# A two-helix minibinder against a HicB-like antitoxin

The surface covered by this binder was built mainly from β-strands and neighboring loops, with aromatic side chains lying among charged and polar ones. It belonged to a HicB-like antitoxin domain-containing protein from Actinomycetes, of which the sequence below may be a single domain.

Target sequence: MGRKAKGDRHTIFTSMPTEAAQIVKAEASKLGCYIGDYIGWVVCDHFNVPAEVPLGEVTDHPEPAPTADGRVKYRAMIPREAADRVIPEAERRGNSLGDYVAKILCDRFGVPFEPRVKKKALRAWQMAGEAREQLPMTG

Starting binder, 68 residues in two helices: SLAYLRHQMEHQIDYLLGQQFKEVRAERRAAGLPDADEEIEEEVQRRMLRISDPMQREFDRLERLANQ

The two are predicted to dock like this:
Amino acid sequence: MGRKAKGDRHTIFTSMPTEAAQIVKAEASKLGCYIGDYIGWVVCDHFNVPAEVPLGEVTDHPEPAPTADGRVKYRAMIPREAADRVIPEAERRGNSLGDYVAKILCDRFGVPFEPRVKKKALRAWQMAGEAREQLPMTG
Amino acid sequence: SLAYLRHQMEHQIDYLLGQQFKEVRAERRAAGLPDADEEIEEEVQRRMLRISDPMQREFDRLERLANQ
């Protein structure tokens, strides 16, 4: 009997303010785990998806250089069950997946963060609002 | 060891992520496109998935073999 592969995971490249990124690095360092596994665990916890604490052997957590807007990019490895919750919620909010995951982390840490709303989502909402003004909405 | 391989993969992905931001910005400037962080991040995301997904699949394959 062959062993089953580990659970399917969805990759999301996050984009978070430096303050949140420093907390993520510190927490992953305490656990000895990769940053991407830590973020995946936090997302699981947010959606009440069972997950084991990602303990490991990592002794070095290099931080990617921030972009000009002060955002740090991390690769998140999110178990499929939690990713299935992330994707539709990000879409409902008009956020990229990376901004929505960053929002989850920032809220957990008490770091102020406003996810960007995609231009496509703003346009769709504007068009829906115009249609509603022309036709009465009945409850 | 699997830990060593994972560490090397994570290091390489972090390096390539920075390179993709530099490349996408340079390409946009050359094309006369405005600086728009969200659009740059979306393009970097697309490129990085194409790069990192095969690397992750190969690591997952080696991990499965090691657990036999």

All structures were computer models, and all effects on binding were predicted from them rather than measured. Each variant made one replacement in the best binder so far, called the reference, and was compared with it.

## S52F

The binder was modified by S52F in helix 2, and its predicted affinity fell sharply. Serine had only grazed target F13, and phenylalanine found no lasting partner. Elsewhere, binder A3 lost its backbone hydrogen bond to target Y34, and binder E63 its salt bridge to target K6. The bulky ring may have disturbed how the helices sat. Serine stayed.

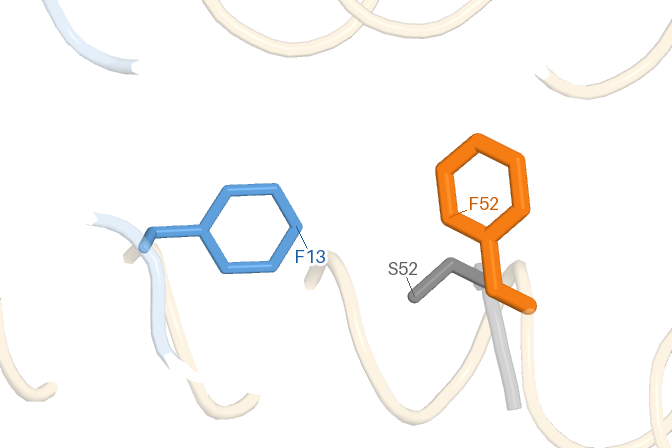
S52F beside target F13, with the old side chain in gray, the new one in orange and the target in blue. Throughout, dashed lines are the polar contacts of just the one model drawn; only those that persist from model to model count as bonds in the text.

## E38R

The E38R variant was predicted to bind the target worse than the reference. On helix 2, glutamate had rested against target R116 and K118. Arginine hydrogen-bonded to the target backbone at G94 and R116 and touched S96 and K118. Bringing a positive charge among basic residues probably cost more than those bonds returned, and the replacement was dropped.

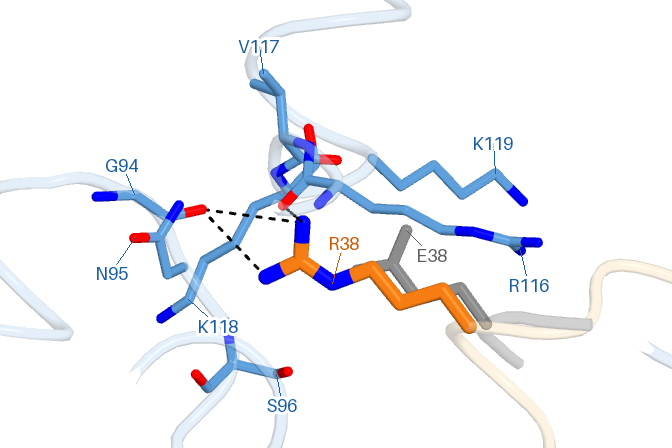
E38R with target G94, S96, R116 and K118.

## H7S

For H7S, the prediction was tighter binding. The helix 1 histidine had made a backbone hydrogen bond to target Y34 and leaned on target D60, whereas serine held no steady contact. The salt bridge from binder E63 to target K6 also disappeared. These losses did not explain the improvement. H7S was carried forward in the new reference.

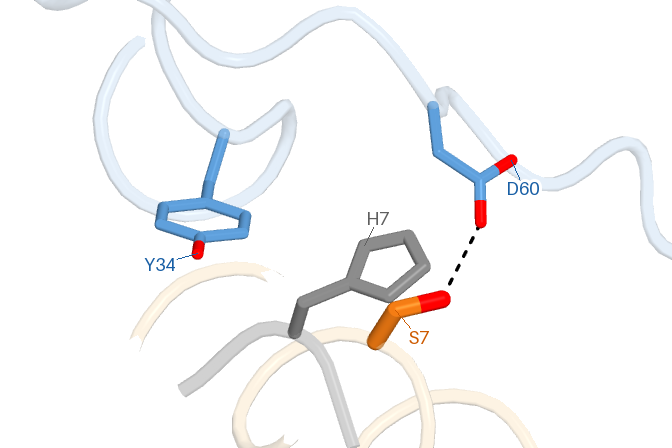
H7S with target Y34 and D60.

## E10Q

Against the reference, E10Q was predicted to be much the weaker binder. Glutamate had tied helix 1 to target R75 through a salt bridge. Glutamine has nearly the same shape but no charge, and with it the binder could not be placed reliably on the target. This suggested that the charge pair was an anchor, and glutamate was retained.

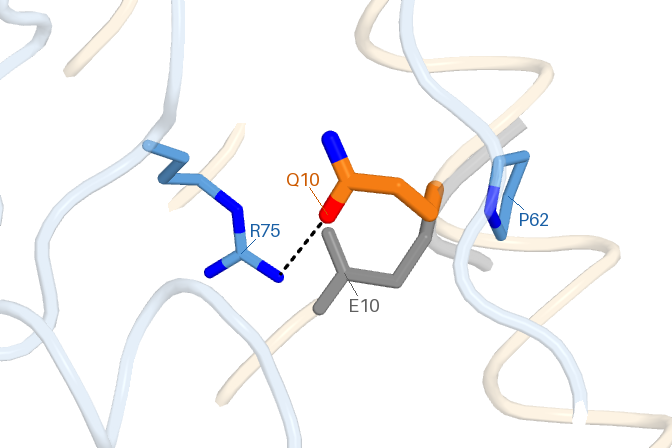
E10Q with target P62 and R75.

## Q45S

With Q45S installed, the design was computed to be a far inferior binder. Glutamine had reached from helix 2 to hydrogen-bond with the backbone of target T11 and F13. With serine, the binding arrangement became uncertain. Its side chain was perhaps too short to reach a polar partner across the interface, and it was not kept.

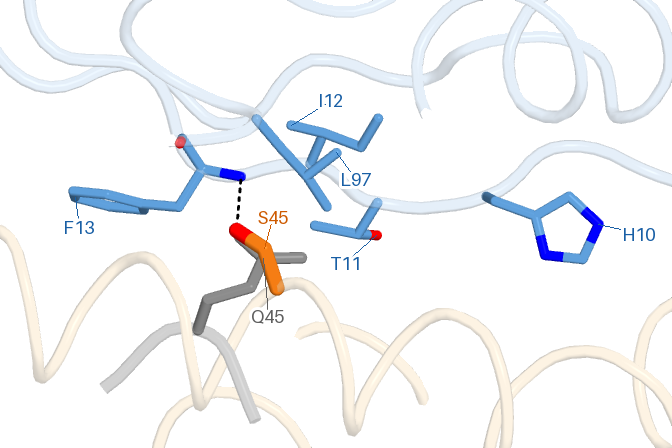
Q45S with target T11, I12 and F13.

## Q45D

With Q45D, the target was expected to be held more tightly. Aspartate exchanged glutamine's hydrogen bonds to the target backbone for a salt bridge with target K73. Packing around target F13 shifted too, as binder L49 gained contact and binder I13 and L17 lost it. A shorter side chain could apparently serve here if it found a new polar partner. Q45D joined H7S in the reference.

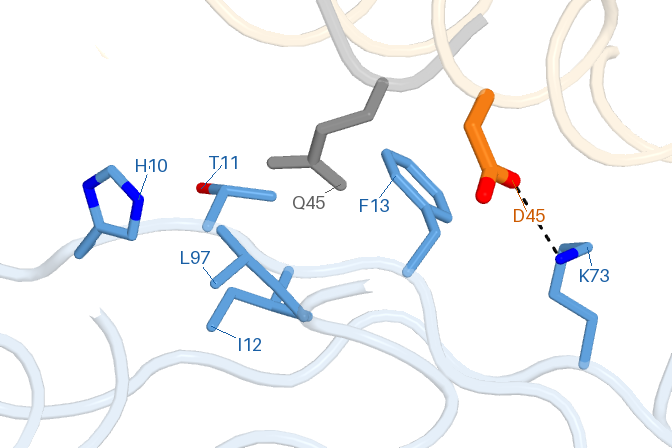
Q45D with target T11, F13 and K73.

## D37A

The binder was altered by D37A in helix 2, and its predicted affinity held steady. Aspartate had lain against target A68 and D69, close to the latter's negative charge. Alanine only brushed target D69 and R116. Relief from repulsion may have balanced the lost packing, or the position may have mattered little. The reference stood.

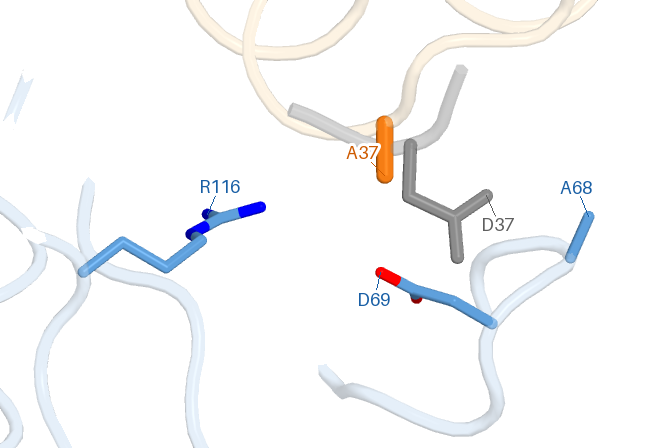
Binder D37A with target A68, D69 and R116.

## N67Q

The N67Q variant was modelled to bind about as well as the reference. At the far end of helix 2, both amides made only glancing contact with target R3, so an extra methylene group presumably had little to act on. Asparagine remained.

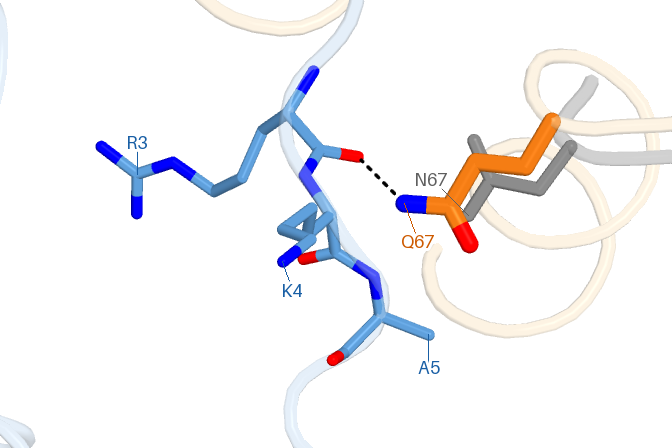
N67Q with target R3, K4 and A5.

## E41D

For E41D, predicted binding was on par with the reference. Aspartate preserved the salt bridges from helix 2 to target K73 and R116. It gave up glutamate's hydrogen bond to target S15 and packing against K73, but also escaped the like charge of target D69, while binder V44 came against K73. Keeping the negative charge seemed sufficient, and glutamate stayed.

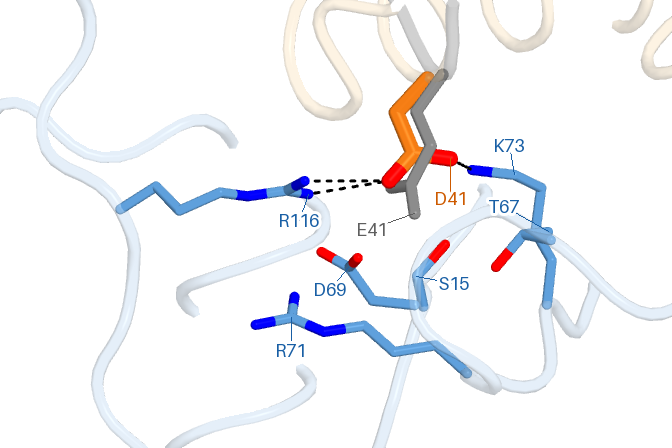
E41D with target S15, D69, K73 and R116.

## E42N

Compared with the reference, E42N was predicted to be an equally good binder. This helix 2 glutamate had scarcely reached target K118, and asparagine had no consistent partner. An acid so weakly engaged probably contributed little through its charge. The replacement was not carried forward.

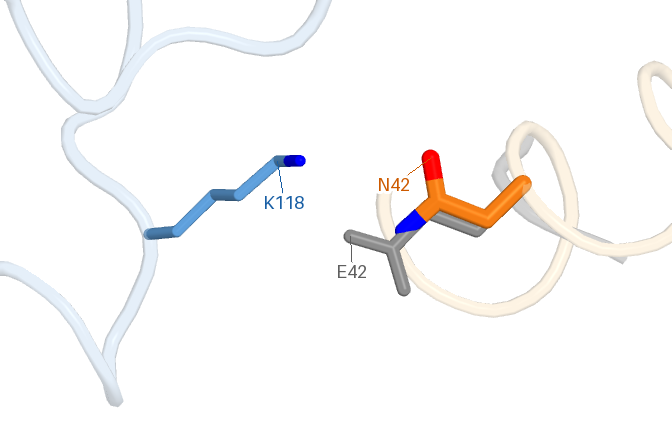
E42N with target K118.

## D14Q

With D14Q in place, the design was computed to be a superior binder. On helix 1, aspartate had simply rested against target P62. Glutamine kept that contact, added target Y74 and hydrogen-bonded to the target backbone at E63 and K73. Binder H11 gained packing against target D60 and binder L17 regained target F13, although binder F21 left target K73.

Glutamine is longer than aspartate and can donate hydrogen bonds as well as accept them, which likely suited the exposed backbone. The reference became H7S/D14Q/Q45D.

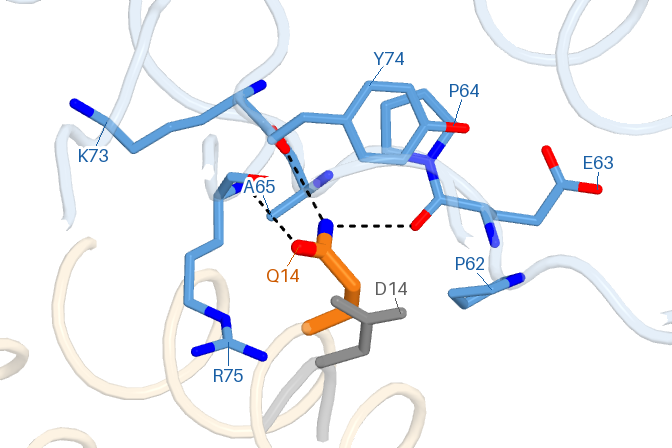
D14Q with target P62, E63, K73 and Y74.

## E38D

Were E38D adopted, the target was expected to be held about as tightly. Glutamate had touched both target R116 and K118, while the shorter aspartate reached only R116. The K118 contact therefore appeared dispensable. The reference was unchanged.

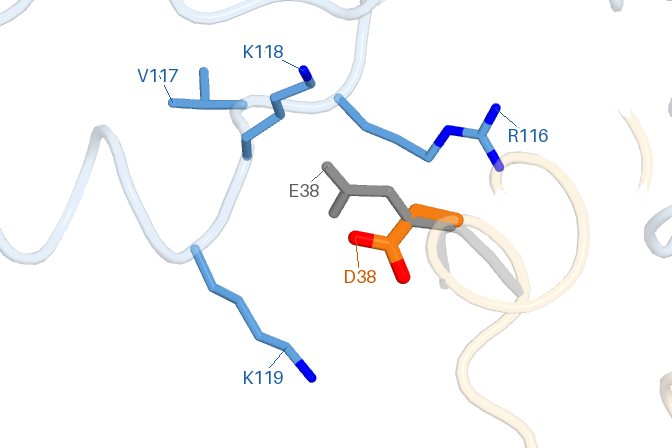
E38D with target R116 and K118.

## D45N

The binder received D45N, and its predicted affinity stayed level. Asparagine still lay against target F13 and replaced the salt bridge to target K73 with a hydrogen bond. Nearby, binder E41 lost its packing and salt bridge with K73 and met target A68, while binder D37 approached the like charge of target D69. Position 45 seemed to need a polar link more than a charge. Aspartate was retained.

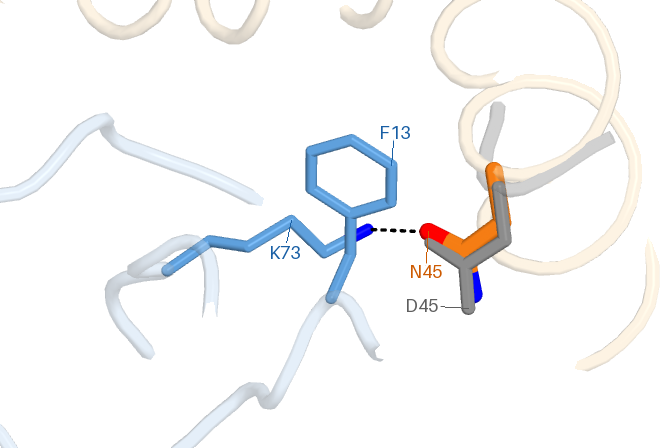
D45N with target F13 and K73.

## L49K

The L49K variant was predicted to be as good a binder as the reference. Leucine on helix 2 had covered target T11 and F13, and lysine kept only F13, plausibly through the hydrocarbon part of its side chain. Binder E41 traded packing against target K73 for a hydrogen bond to the backbone of target A68. Leucine stayed.

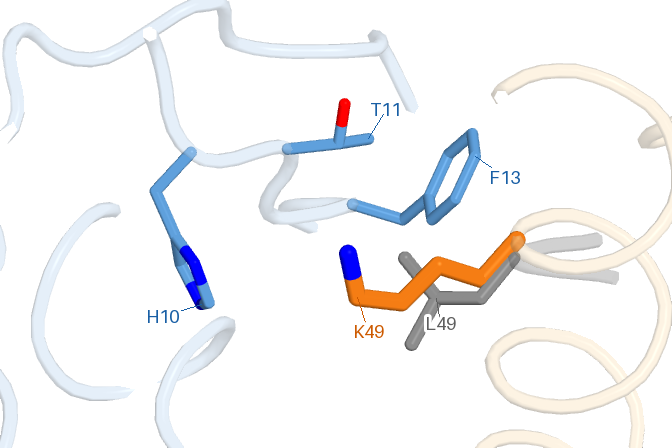
L49K with target H10, T11 and F13.

## E38I

For E38I, the computed outcome was comparable binding. Isoleucine sat against target R116 and K118, as glutamate had. Binder E41 lost its packing and salt bridge with target K73 and touched target A68, and binder D37 neared the acidic target D69. Position 38 apparently needed no negative charge, even though arginine had been unfavorable there. The reference kept glutamate.

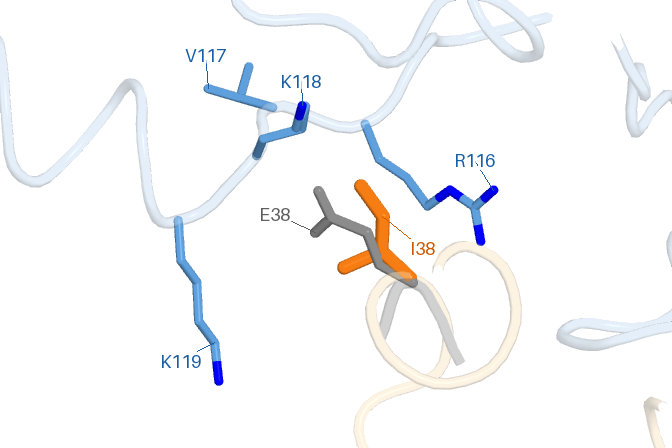
E38I with target R116, V117 and K118.

## R6K

Versus the reference, R6K was modelled as a roughly equal binder. Both side chains reached from helix 1 to target Y34. Lysine lacked arginine's salt bridge to target D37 but also avoided the positive charge of target R75, and these effects may have cancelled. Binder E41 stopped packing against target K73. Arginine remained.

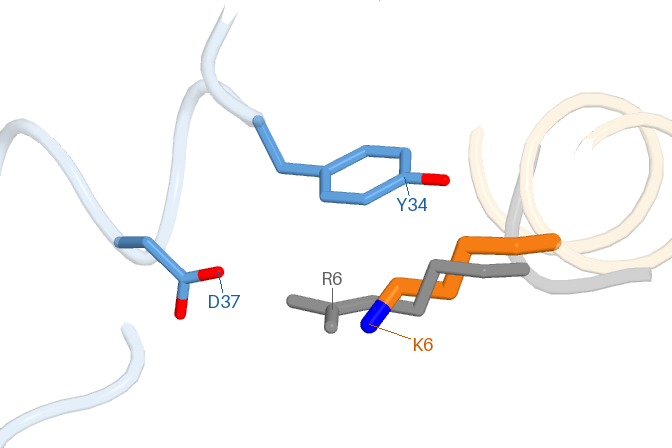
Binder R6K with target Y34 and D37.

## A3F

With A3F installed, the design was predicted to be an equivalent binder. Near the start of helix 1, alanine by now only skimmed target Y34, and phenylalanine did no more, so the added ring produced no aromatic packing. Binder E41 again lost its packing against target K73. The replacement was set aside.

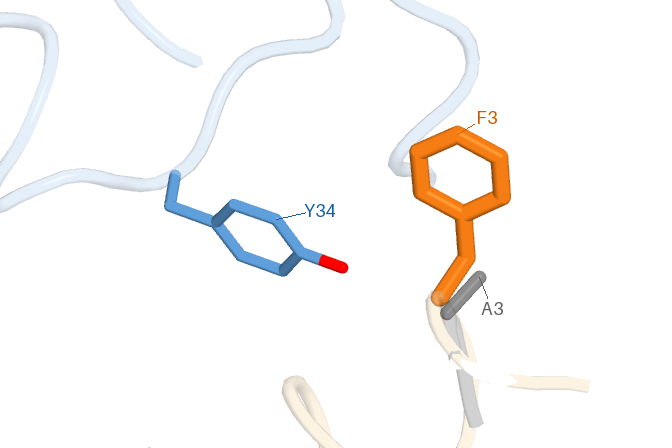
A3F with target Y34.

## E41K

With E41K, the target was expected to be held more weakly. Glutamate had formed salt bridges with target K73 and R116 and a hydrogen bond with S15. Lysine instead hydrogen-bonded to target S96 and paired with target D99, while binder D45 lost its packing against target F13. The new partners probably could not make up for removing an acid from between two basic residues. Glutamate was kept.

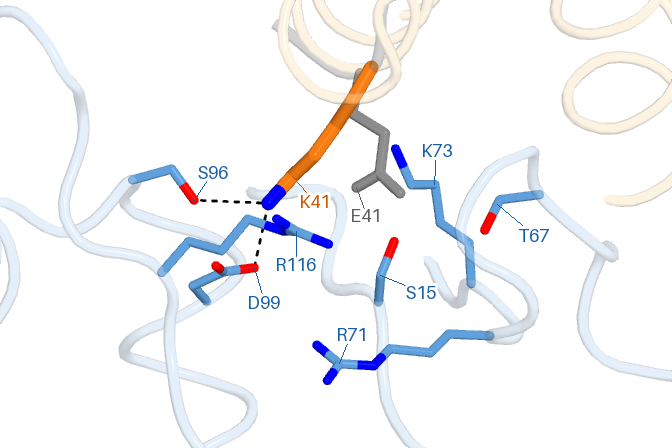
E41K with target S15, K73, S96, D99 and R116.

## M48W

The binder was modified by M48W in helix 2, and its predicted affinity dropped steeply. Both side chains lay against target F13, but the surroundings changed. Binder E10 lost its packing against target Y34 and binder E41 its salt bridge to target K73. New hydrogen bonds joined E41 to the backbone of target A68, and binder D53 to target T11.

Other variants had lost that salt bridge harmlessly, so a poor fit of the large, rigid indole was the likelier cause, though the contacts did not establish it. Methionine stayed.

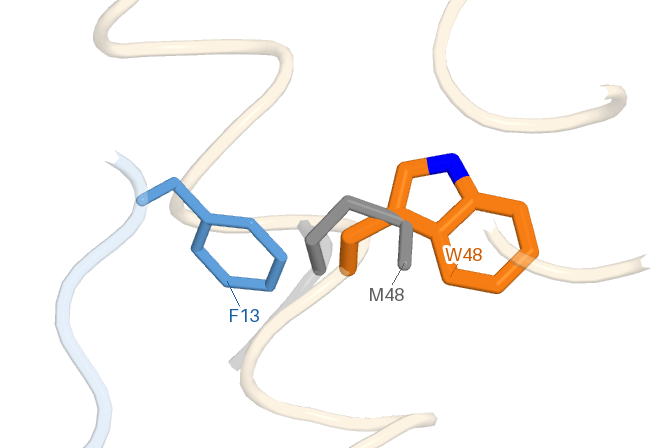
M48W with target F13.

## H7S/D14Q/Q45D and what the target wants

The best design overall carried H7S/D14Q/Q45D. It was predicted to bind far better than the start, with a confidently modelled interface.

Final sequence: SLAYLRSQMEHQIQYLLGQQFKEVRAERRAAGLPDADEEIEEEVDRRMLRISDPMQREFDRLERLANQ

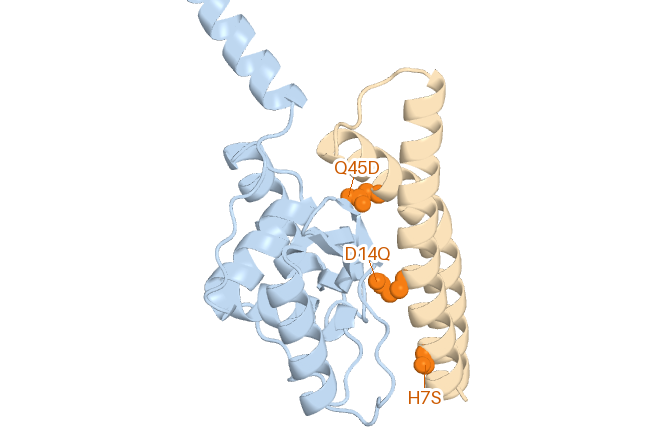
The whole final complex, with the target in pale blue, the binder in pale orange and the H7S/D14Q/Q45D side chains as orange spheres.

On binder helix 1, the predictions favored an acid at position 10 to pair with target R75, and glutamine at 14 to hydrogen-bond with the target backbone. They also preferred serine to histidine at 7, for reasons that remained unclear.

On helix 2, they favored an acid of either length at 41, facing target K73 and R116, and aspartate or asparagine at 45 to engage K73. Binder L17, M48 and L49 gathered around target F13, although lysine served as well at 49. The replacements tried at binder positions 3, 6, 37, 42 and 67 made little difference.

The predictions argued against large aromatic side chains at binder positions 48 and 52 near target F13, against neutralizing position 10, and against shortening 45 to serine. They also disfavored positive charges at 38 and 41, where the binder faced the target's lysine and arginine side chains.